The target is a MerR-family transcriptional regulator from Actinomycetes, possibly a single domain of it: MSEEQIIACALGGDEQADRTEQWRRLLTTAIRSEPVREGIRFVLPVEMSGQIATLAVAEQRCCPFFDFTLRLADGRLAFEVRAPAQAATLVADLFGT

The starting binder is an antibody Fv: VH: EVKLEESGGGLVQPGGSMKLSCVASGFTYSFPYMNWVRQSPEKGLEWVAEIEKFGDEVGTHYAESVKGRFTISRDDSKSSVYLQMNNLRPEDTGIYYCTRDDYRPFAYWGQGTLVTVSA VL: DIVLTQSPASLAVSLGQRATISCRASESVKIFFKDLLNWFQQKPGQPPKLLIYSASNLASGVPARFSGSGSGTDFSLNIHPMEEDDIAMYFCQQRFKVPFTFGGGTKLEIK

Folding the sequences together gives this model.
């Protein structure tokens, strides 16, 4: 029996499109966007941290396999999104890779 | 006004060592990315190394052609970035630029310093 | 490593005409709806000068006759109208991932 991962996301097609646009609005201010192992790293102005954290919490509730890292230092936010390889398509769809 | 000034270039024999310096002014302390880029007639513009600082963490990346021989470092108290170059080869000859990656990527460049590796 | 191929290697354009320089990447340089490709101008004895960042954004102080377009792997720099001050070398650069690579350059001259 193939072990399909327990990877599941509660978002439907329309909800996923709305979520993608929410991320787009927040992450357009990124100073640097770059691929990292199993995900994407964004560097943003530190004042974006509250809104990013709020959306990340909402995202993790419906897609619990996302691993979010927020690090605040030197007036900047380093925001990383990682997910298992089985979720690569969803990462690409939501974060536009 | 942001300004970058490189120094330390010159003539060196193959196998020798040289340390380049880049002094920055007009920066806020919070800029995380500094880079070295070199230019030669044979290879054009070639990225050499990057140093990132984010809080207490420092990350470095190198072009494969210089990995193990070159070391990028920074001293924020002197607003300076350095490139230690060991075991130099003739193909390392070129003009070495210090440049900053930030809101406008690679928008600030120094004047360059010439490194000539020749017997 | 991402290879950037510029064409043509040399281009001569009459004053007032349009110059178009192409840059093709060996793999996509797009991340989060941004194409991380930059264009630089370099005049003799000077460092490179940023003209366009993220494919189409005009850098500060750069005249509006410069523009950039393209997405994914295929990009263009457009200069219209061509002026004498535009005689220079032009380079594309990907800033998608290390090593940050450059195109081989295009020499732009007055015809």
């Amino acid at each position: 029996m193939s072990e399909e991962q327990i990877i599941a996301c509660a978002l439907g097609g329309d909800e996923q499109a709305d979520r993608t646009e929410q991320w787009r609005r927040l992450l357009t201010t990124a100073i640097r966007s770059e691929p990292v192992r199993e995900g994407i790293r964004f560097v943003l102005p530190v004042e974006m941290s509250g809104q990013i954290a709020t959306l990340a919490v909402a995202e993790q509730r419906c897609c619990p396999f996302f691993d979010f890292t927020l690090r605040l230092a030197d007036g900047r936010l380093a925001f990383e999104v990682r997910a298992p390889a089985q979720a690569a398509t969803l990462v690409a769809d939501l974060f536009g890779t | 006004e942001v300004k970058l000034e490189e120094s330390g270039g010159g003539l060196v024999q193959p196998g020798g060592s040289m340390k380049l310096s880049c002094v920055a002014s007009g920066f806020t302390y919070s800029f995380p990315y500094m880079n070295w880029v070199r230019q030669s007639p044979e290879k054009g513009l070639e990225w050499v190394a990057e140093i990132e600082k984010f809080g207490d963490e420092v990350g470095t990346h190198y072009a494969e052609s210089v990995k193990g021989r070159f070391t990028i470092s920074r001293d924020d108290s002197k607003s300076s970035v350095y490139l230690q170059m060991n075991n130099l080869r003739p193909e390392d000859t070129g003009i070495y630029y210090c440049t900053r990656d930030d809101y406008r990527p690679f928008a600030y460049w120094g004047q360059g310093t010439l490194v000539t590796v020749s017997a | 490593d991402i290879v950037l191929t510029q064409s043509p290697a040399s281009l001569a354009v009459s004053l007032g005409q349009r110059a178009t320089i192409s840059c093709r990447a060996s793999e996509s340089v797009k991340i989060f709806f941004k194409d991380l490709l930059n264009w630089f101008q370099q005049k003799p004895g000077q460092p490179p000068k940023l003209l366009i960042y993220s494919a189409s954004n005009l850098a500060s102080g750069v005249p509006a006759r410069f523009s950039g377009s393209g997405s994914g792997t295929d990009f263009s720099l457009n200069i219209h109208p061509m002026e004498e001050d535009d005689i220079a070398m032009y380079f594309c650069q990907q800033r998608f991932k290390v090593p940050f690579t450059f195109g081989g350059g295009t020499k732009l001259e007055i015809k």

The site centres on the target's strands, which present Arg32, Pro35, Arg41, Arg71 and Arg76, and extends to a hydrophobic patch around Trp23, Leu27, Phe42 and Phe95. VH mainly faces the arginines, while VL covers Pro35 and the patch. Binder residues carry a VH or VL label and are numbered sequentially along each chain; unlabelled residues belong to the target. All structures and binding outcomes here are computed rather than measured.

## Variant 1: VH Y103D

VH Tyr103 in CDR-H3 rests against Ile31. With aspartate in its place, computed binding goes up, and the variant becomes the template. The new residue only grazes Ile31, so the gain may come from adding negative charge near an arginine-rich surface.

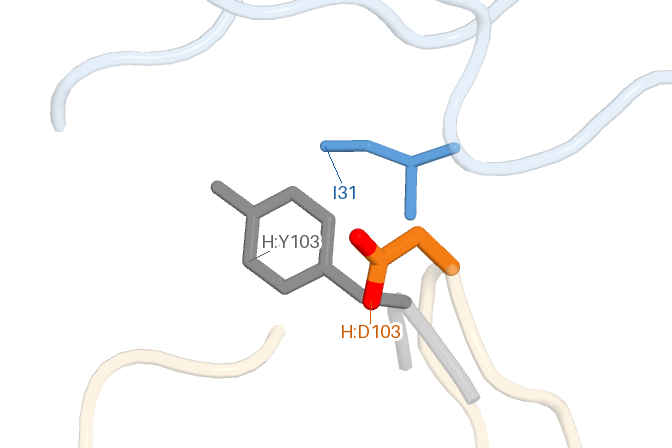
VH Y103D beside Ile31, with the old side chain gray, the new one orange and the target blue. Throughout, dashed lines are the polar contacts of just the one model drawn; only those that persist from model to model count as bonds in the text.

## Variant 2: VH F31Y

This edit adds a hydroxyl to VH Phe31, a CDR-H1 residue without a persistent target contact. The ranking is essentially unchanged, and the template stays. Tyrosine finds no partner either.

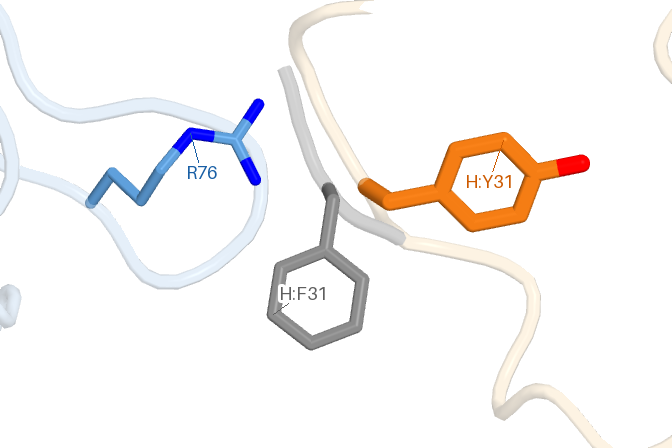
VH F31Y, shown with Arg76.

## Variant 3: VH S30P

Proline replaces VH Ser30, which brushes Arg76 from CDR-H1. Computed binding holds level, and the edit is set aside. The marginal contact disappears, suggesting that it contributes little.

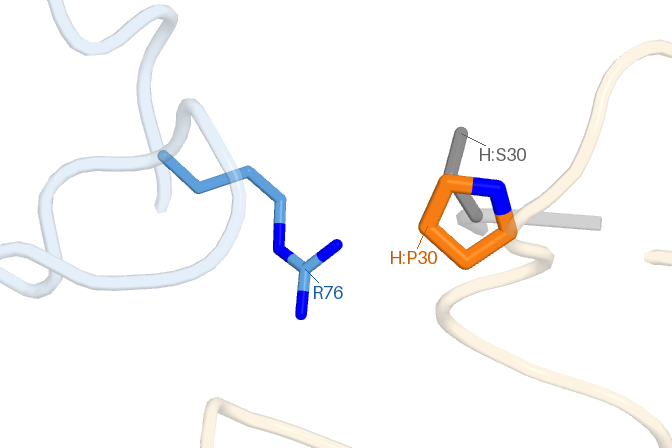
VH S30P near Arg76.

## Variant 4: VL R95D

In CDR-L3, VL Arg95 lies against Arg32 and hydrogen-bonds to the Ile31 backbone. Changing it to aspartate sends computed binding sharply down. The aspartate merely skims Ser33, and a new contact between VL Leu36 and Ser33 does not compensate. Beyond the lost contacts, an acid may be poorly tolerated here, perhaps because Glu34 lies on the facing strand.

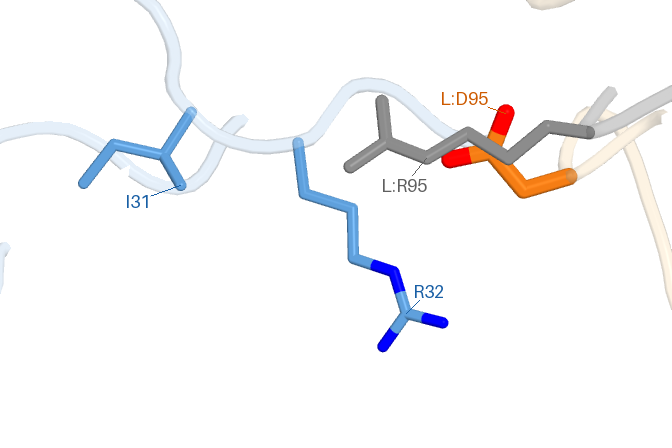
VL R95D with Ile31 and Arg32.

## Variant 5: VH E57V

Valine replaces VH Glu57 of CDR-H2, which lies along Arg71 and forms a salt bridge with it. The variant ranks lower. Short and uncharged, valine hardly reaches Arg71, so the missing charge pair is the likely cost.

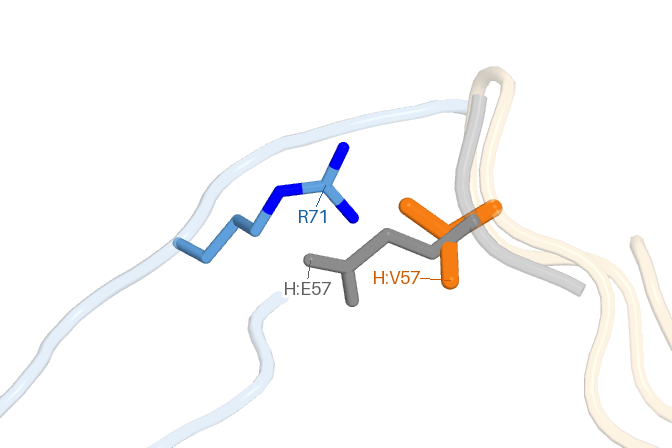
VH E57V facing Arg71.

## Variant 6: VL F32P

VL Phe32 in CDR-L1 nestles among Trp23, Arg24, Leu27, Phe42 and Phe95. When it becomes proline, computed binding goes down. Proline touches Phe42, Phe95 and Gly96 but leaves the Trp23 helix. Farther away, VH Tyr29 gains contact with Gly75, while losses include the salt bridge from VH Glu52 to Arg41. Proline's constrained backbone may reshape the loop and shift the whole Fv.

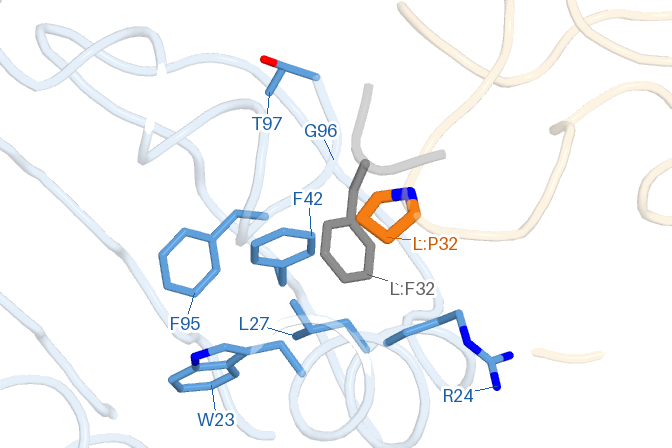
VL F32P among Trp23, Arg24, Leu27, Phe42 and Phe95.

## Variant 7: VL F32S

The same VL Phe32, seated in the hydrophobic patch, now becomes serine. This variant ranks higher and takes over as the template. Serine retains contact with Phe42 and hydrogen-bonds to the Leu27 backbone. Both it and VL Phe33 form main-chain hydrogen bonds with Gly96, and VL Phe33 now reaches Phe95. A small polar residue probably lets the loop settle closer without proline's constraints.

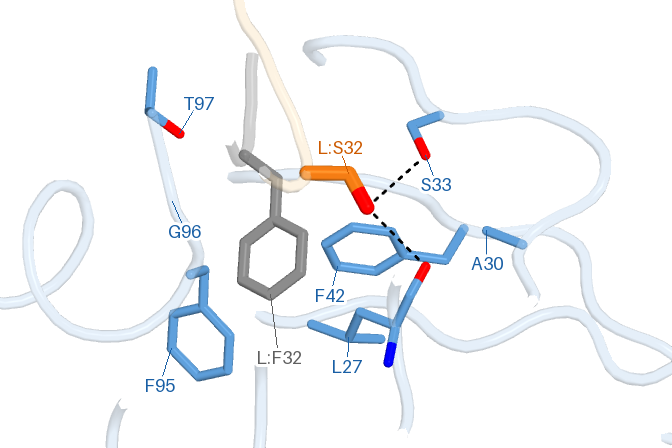
VL F32S with Leu27, Phe42, Phe95 and Gly96.

## Variant 8: VH R104S

VH Arg104 in CDR-H3, which has no lasting contact with the target, is changed to serine. Computed binding stays about the same, so the template is retained. Serine also remains out of contact, and the main-chain bond between VL Ser32 and Gly96 is lost without evident cost.

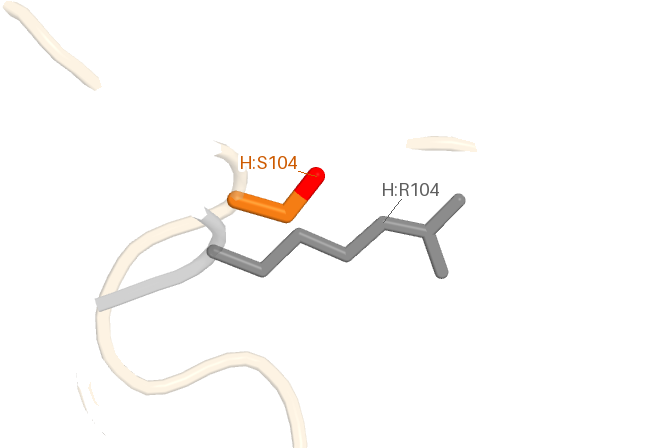
VH R104S, with no target residue close enough to draw.

## Variant 9: VH Y33G

VH Tyr33 of CDR-H1 leans on Arg32 and hydrogen-bonds to Arg41. Reducing it to glycine lowers the ranking. Both contacts vanish, as does the bond from VL Arg95 to Ile31. VH Glu52 gains a salt bridge with Arg32, but the positive VL Arg95 also comes close to that arginine. The tyrosine appears to organize this charged cluster.

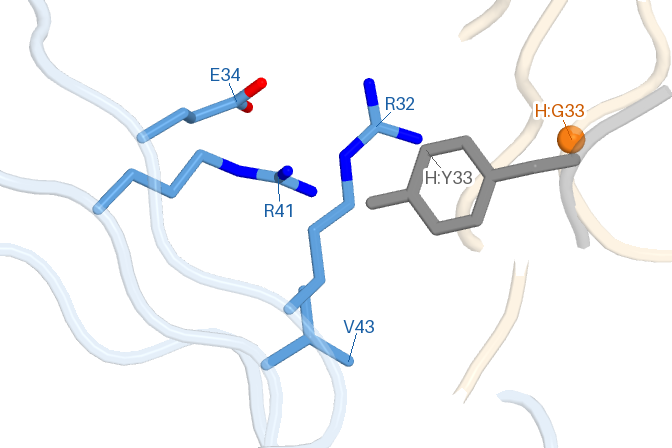
VH Y33G with Arg32, Glu34, Arg41 and Val43.

## Variant 10: VH D101N

Asparagine replaces VH Asp101, a CDR-H3 salt-bridge partner of Arg32. The variant ranks alongside the template and is not adopted. Asparagine scarcely meets Arg32, and hydrogen bonds to Ala30, Ile31 and Arg41 are lost elsewhere, while VH Lys53 gains a salt bridge with Asp74 and a backbone hydrogen bond with Arg76. These changes may offset one another, or the charge may be dispensable.

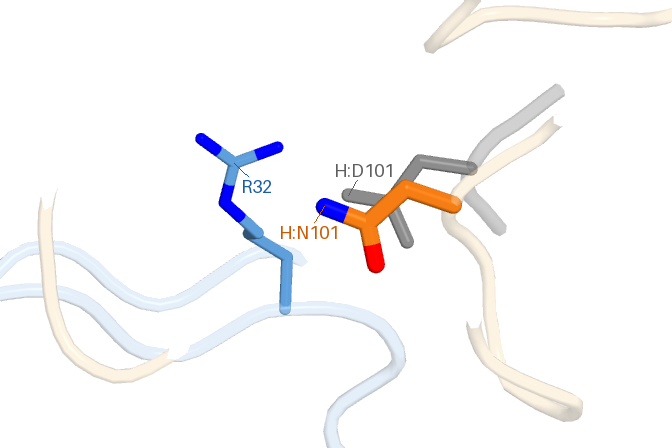
VH D101N beside Arg32.

## Variant 11: VL F96G

VL Phe96 in CDR-L3, which covers Pro35, becomes glycine. Computed binding drops. Glycine makes only glancing contact with Ser33 and Pro35, and VL Ile31 loses its hold on Glu34, Pro35 and Ile40. The ring therefore seems to support the neighbouring loop's packing as well as supplying its own.

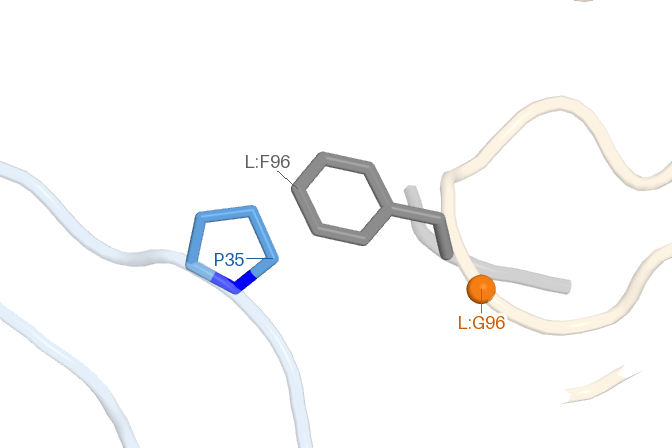
VL F96G next to Pro35.

## Variant 12: VH D101Y

VH Asp101, still paired with Arg32, is this time exchanged for tyrosine. Computed binding rises, making this the new template. The ring lies against Arg32, and VH Lys53 gains a backbone hydrogen bond with Arg76, although VL Lys34 and VL Arg95 release the Ala30 and Ile31 backbones. Since removing the charge with asparagine brings no gain, aromatic packing against the arginine is the likely benefit.

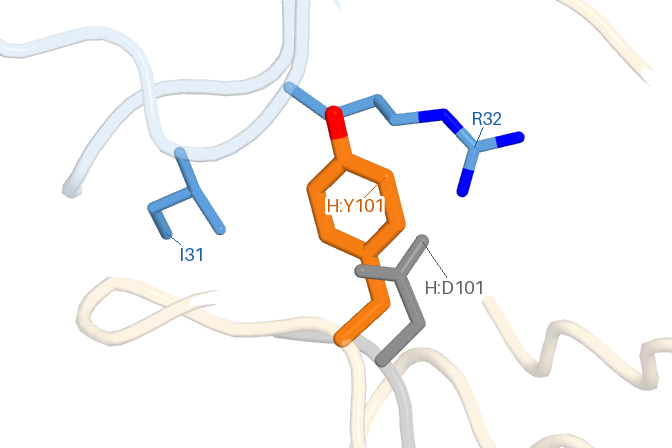
VH D101Y with Ile31 and Arg32.

## Variant 13: VL S32Y

Tyrosine replaces VL Ser32, which in this template touches Phe42 and hydrogen-bonds to Ser33 and the Leu27 backbone. The result ranks lower. Tyrosine fills the hydrophobic patch and bonds to the backbones of Trp23, Arg24 and Gly96, but VL Ile31 loses Thr97 and VL Phe33 loses Phe95. Like phenylalanine, it may gain its own contacts at the expense of the loop's fit.

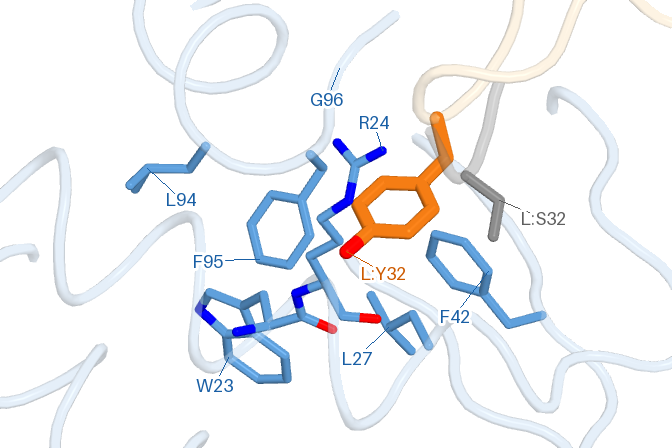
VL S32Y among Trp23, Arg24, Leu27, Phe42 and Phe95.

## Variant 14: VH F31Y

VH Phe31, still without a stable target partner, is changed to tyrosine in the updated template. Again computed binding hardly moves, and the edit is dropped. Tyrosine stays unengaged, and VL Ser32 loses its bond to Leu27 with no apparent penalty.

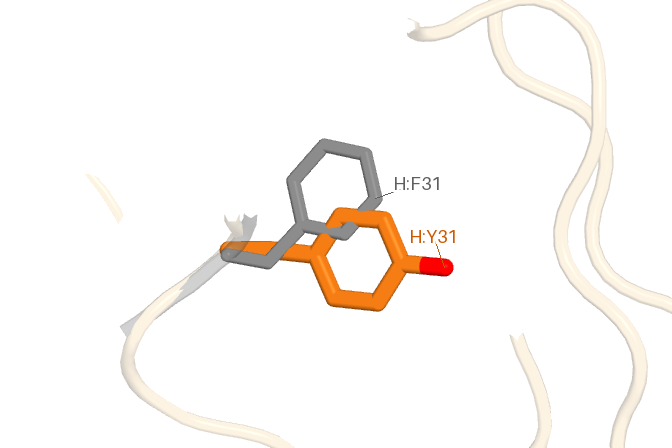
VH F31Y, with no target residue in drawing range.

## Variant 15: VL I31K

VL Ile31 in CDR-L1 contacts Ser33, Glu34, Pro35, Ile40 and Thr97. With lysine there, computed binding goes down. That packing gives way to a hydrogen bond with the Ser33 backbone. Elsewhere, contacts form with Leu27, Ala30 and Ile31, while VH loses some with Arg41, Arg71 and Arg76. A flexible, charged side chain probably cannot reproduce isoleucine's compact nonpolar fit.

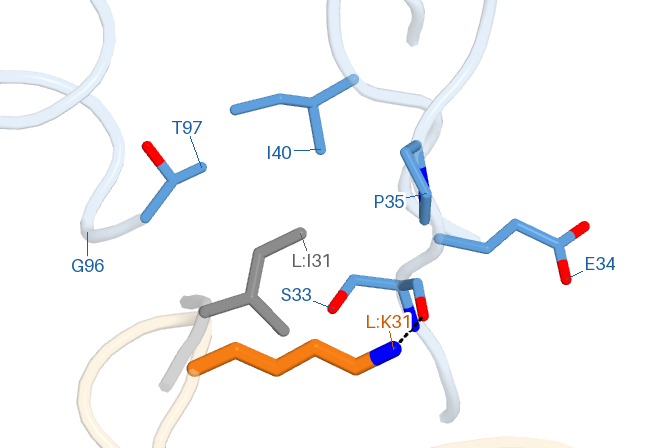
VL I31K with Ser33, Glu34, Pro35, Ile40 and Thr97.

## Variant 16: VH F54L

Leucine replaces VH Phe54 of CDR-H2, which spreads across Arg71, Ala73, Arg76, Leu77 and Ala78. The ranking is similar, and the template stands. Leucine keeps the backbone hydrogen bond with Arg71 and the packing against Ala73 and Arg76, while VL Lys34 regains its bond to Ala30. A smaller hydrophobic group apparently suffices.

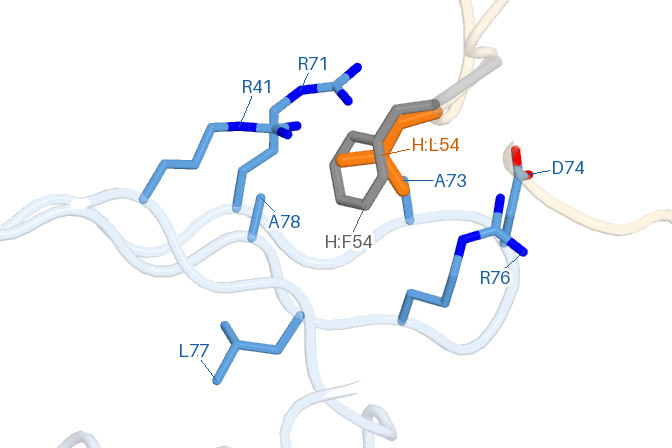
VH F54L with Arg71, Ala73, Arg76, Leu77 and Ala78.

## Variant 17: VL R95I

VL Arg95, which no longer holds the target consistently, becomes isoleucine. Computed binding is about level, so the edit is not kept. Isoleucine makes no lasting contact either, and VL Lys34 again bonds to Ala30. The earlier penalty may thus be specific to aspartate, although the two edits are made in different templates.

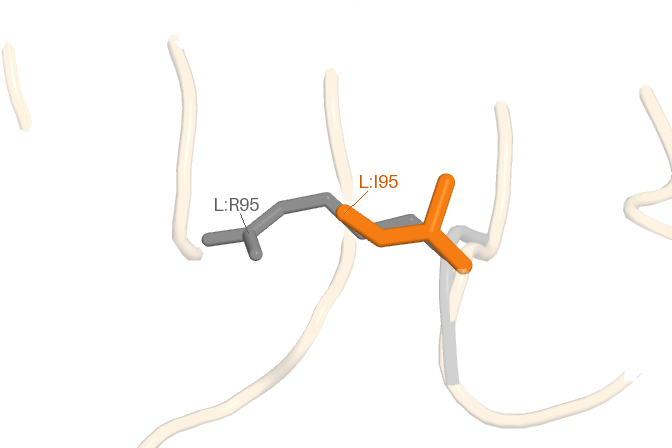
VL R95I, with no target residue near enough to show.

## What the predictions favor

The best design combines VH Y103D, VL F32S and VH D101Y, and ranks far higher than the start: VH: EVKLEESGGGLVQPGGSMKLSCVASGFTYSFPYMNWVRQSPEKGLEWVAEIEKFGDEVGTHYAESVKGRFTISRDDSKSSVYLQMNNLRPEDTGIYYCTRYDDRPFAYWGQGTLVTVSA VL: DIVLTQSPASLAVSLGQRATISCRASESVKISFKDLLNWFQQKPGQPPKLLIYSASNLASGVPARFSGSGSGTDFSLNIHPMEEDDIAMYFCQQRFKVPFTFGGGTKLEIK

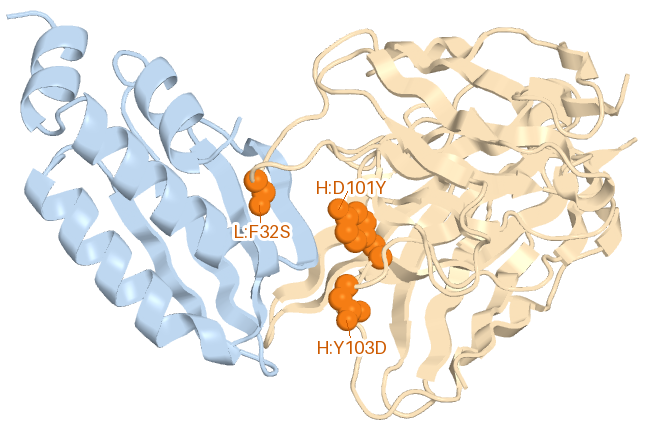
The final complex, with the target pale blue, the binder pale orange and the side chains that differ from the start as orange spheres.

Against the target's arginines, the predictions favor a mixture of acids and aromatic rings. VH Glu50, VH Glu52 and VH Glu57 pair with Arg32, Arg41 and Arg71, respectively, though only the last pair is tested directly. VH Tyr33 and VH Tyr101 lie against Arg32, with the former also bonding to Arg41. Aspartate is preferred to tyrosine at VH 103, despite making no firm contact, and VH 54 accepts either phenylalanine or leucine.

Around Pro35, the predictions favor hydrophobic side chains, as supplied by VL Ile31 and VL Phe96. At VL 32 they prefer a small polar serine, which appears to let VL Phe33 reach Phe95. VH 30, VH 31 and VH 104 are indifferent to the edits tried.

For predicted binding, the choices to avoid are proline or an aromatic ring at VL 32, lysine at VL 31, glycine at VH 33 or VL 96, loss of the acid at VH 57 and, above all, aspartate at VL 95.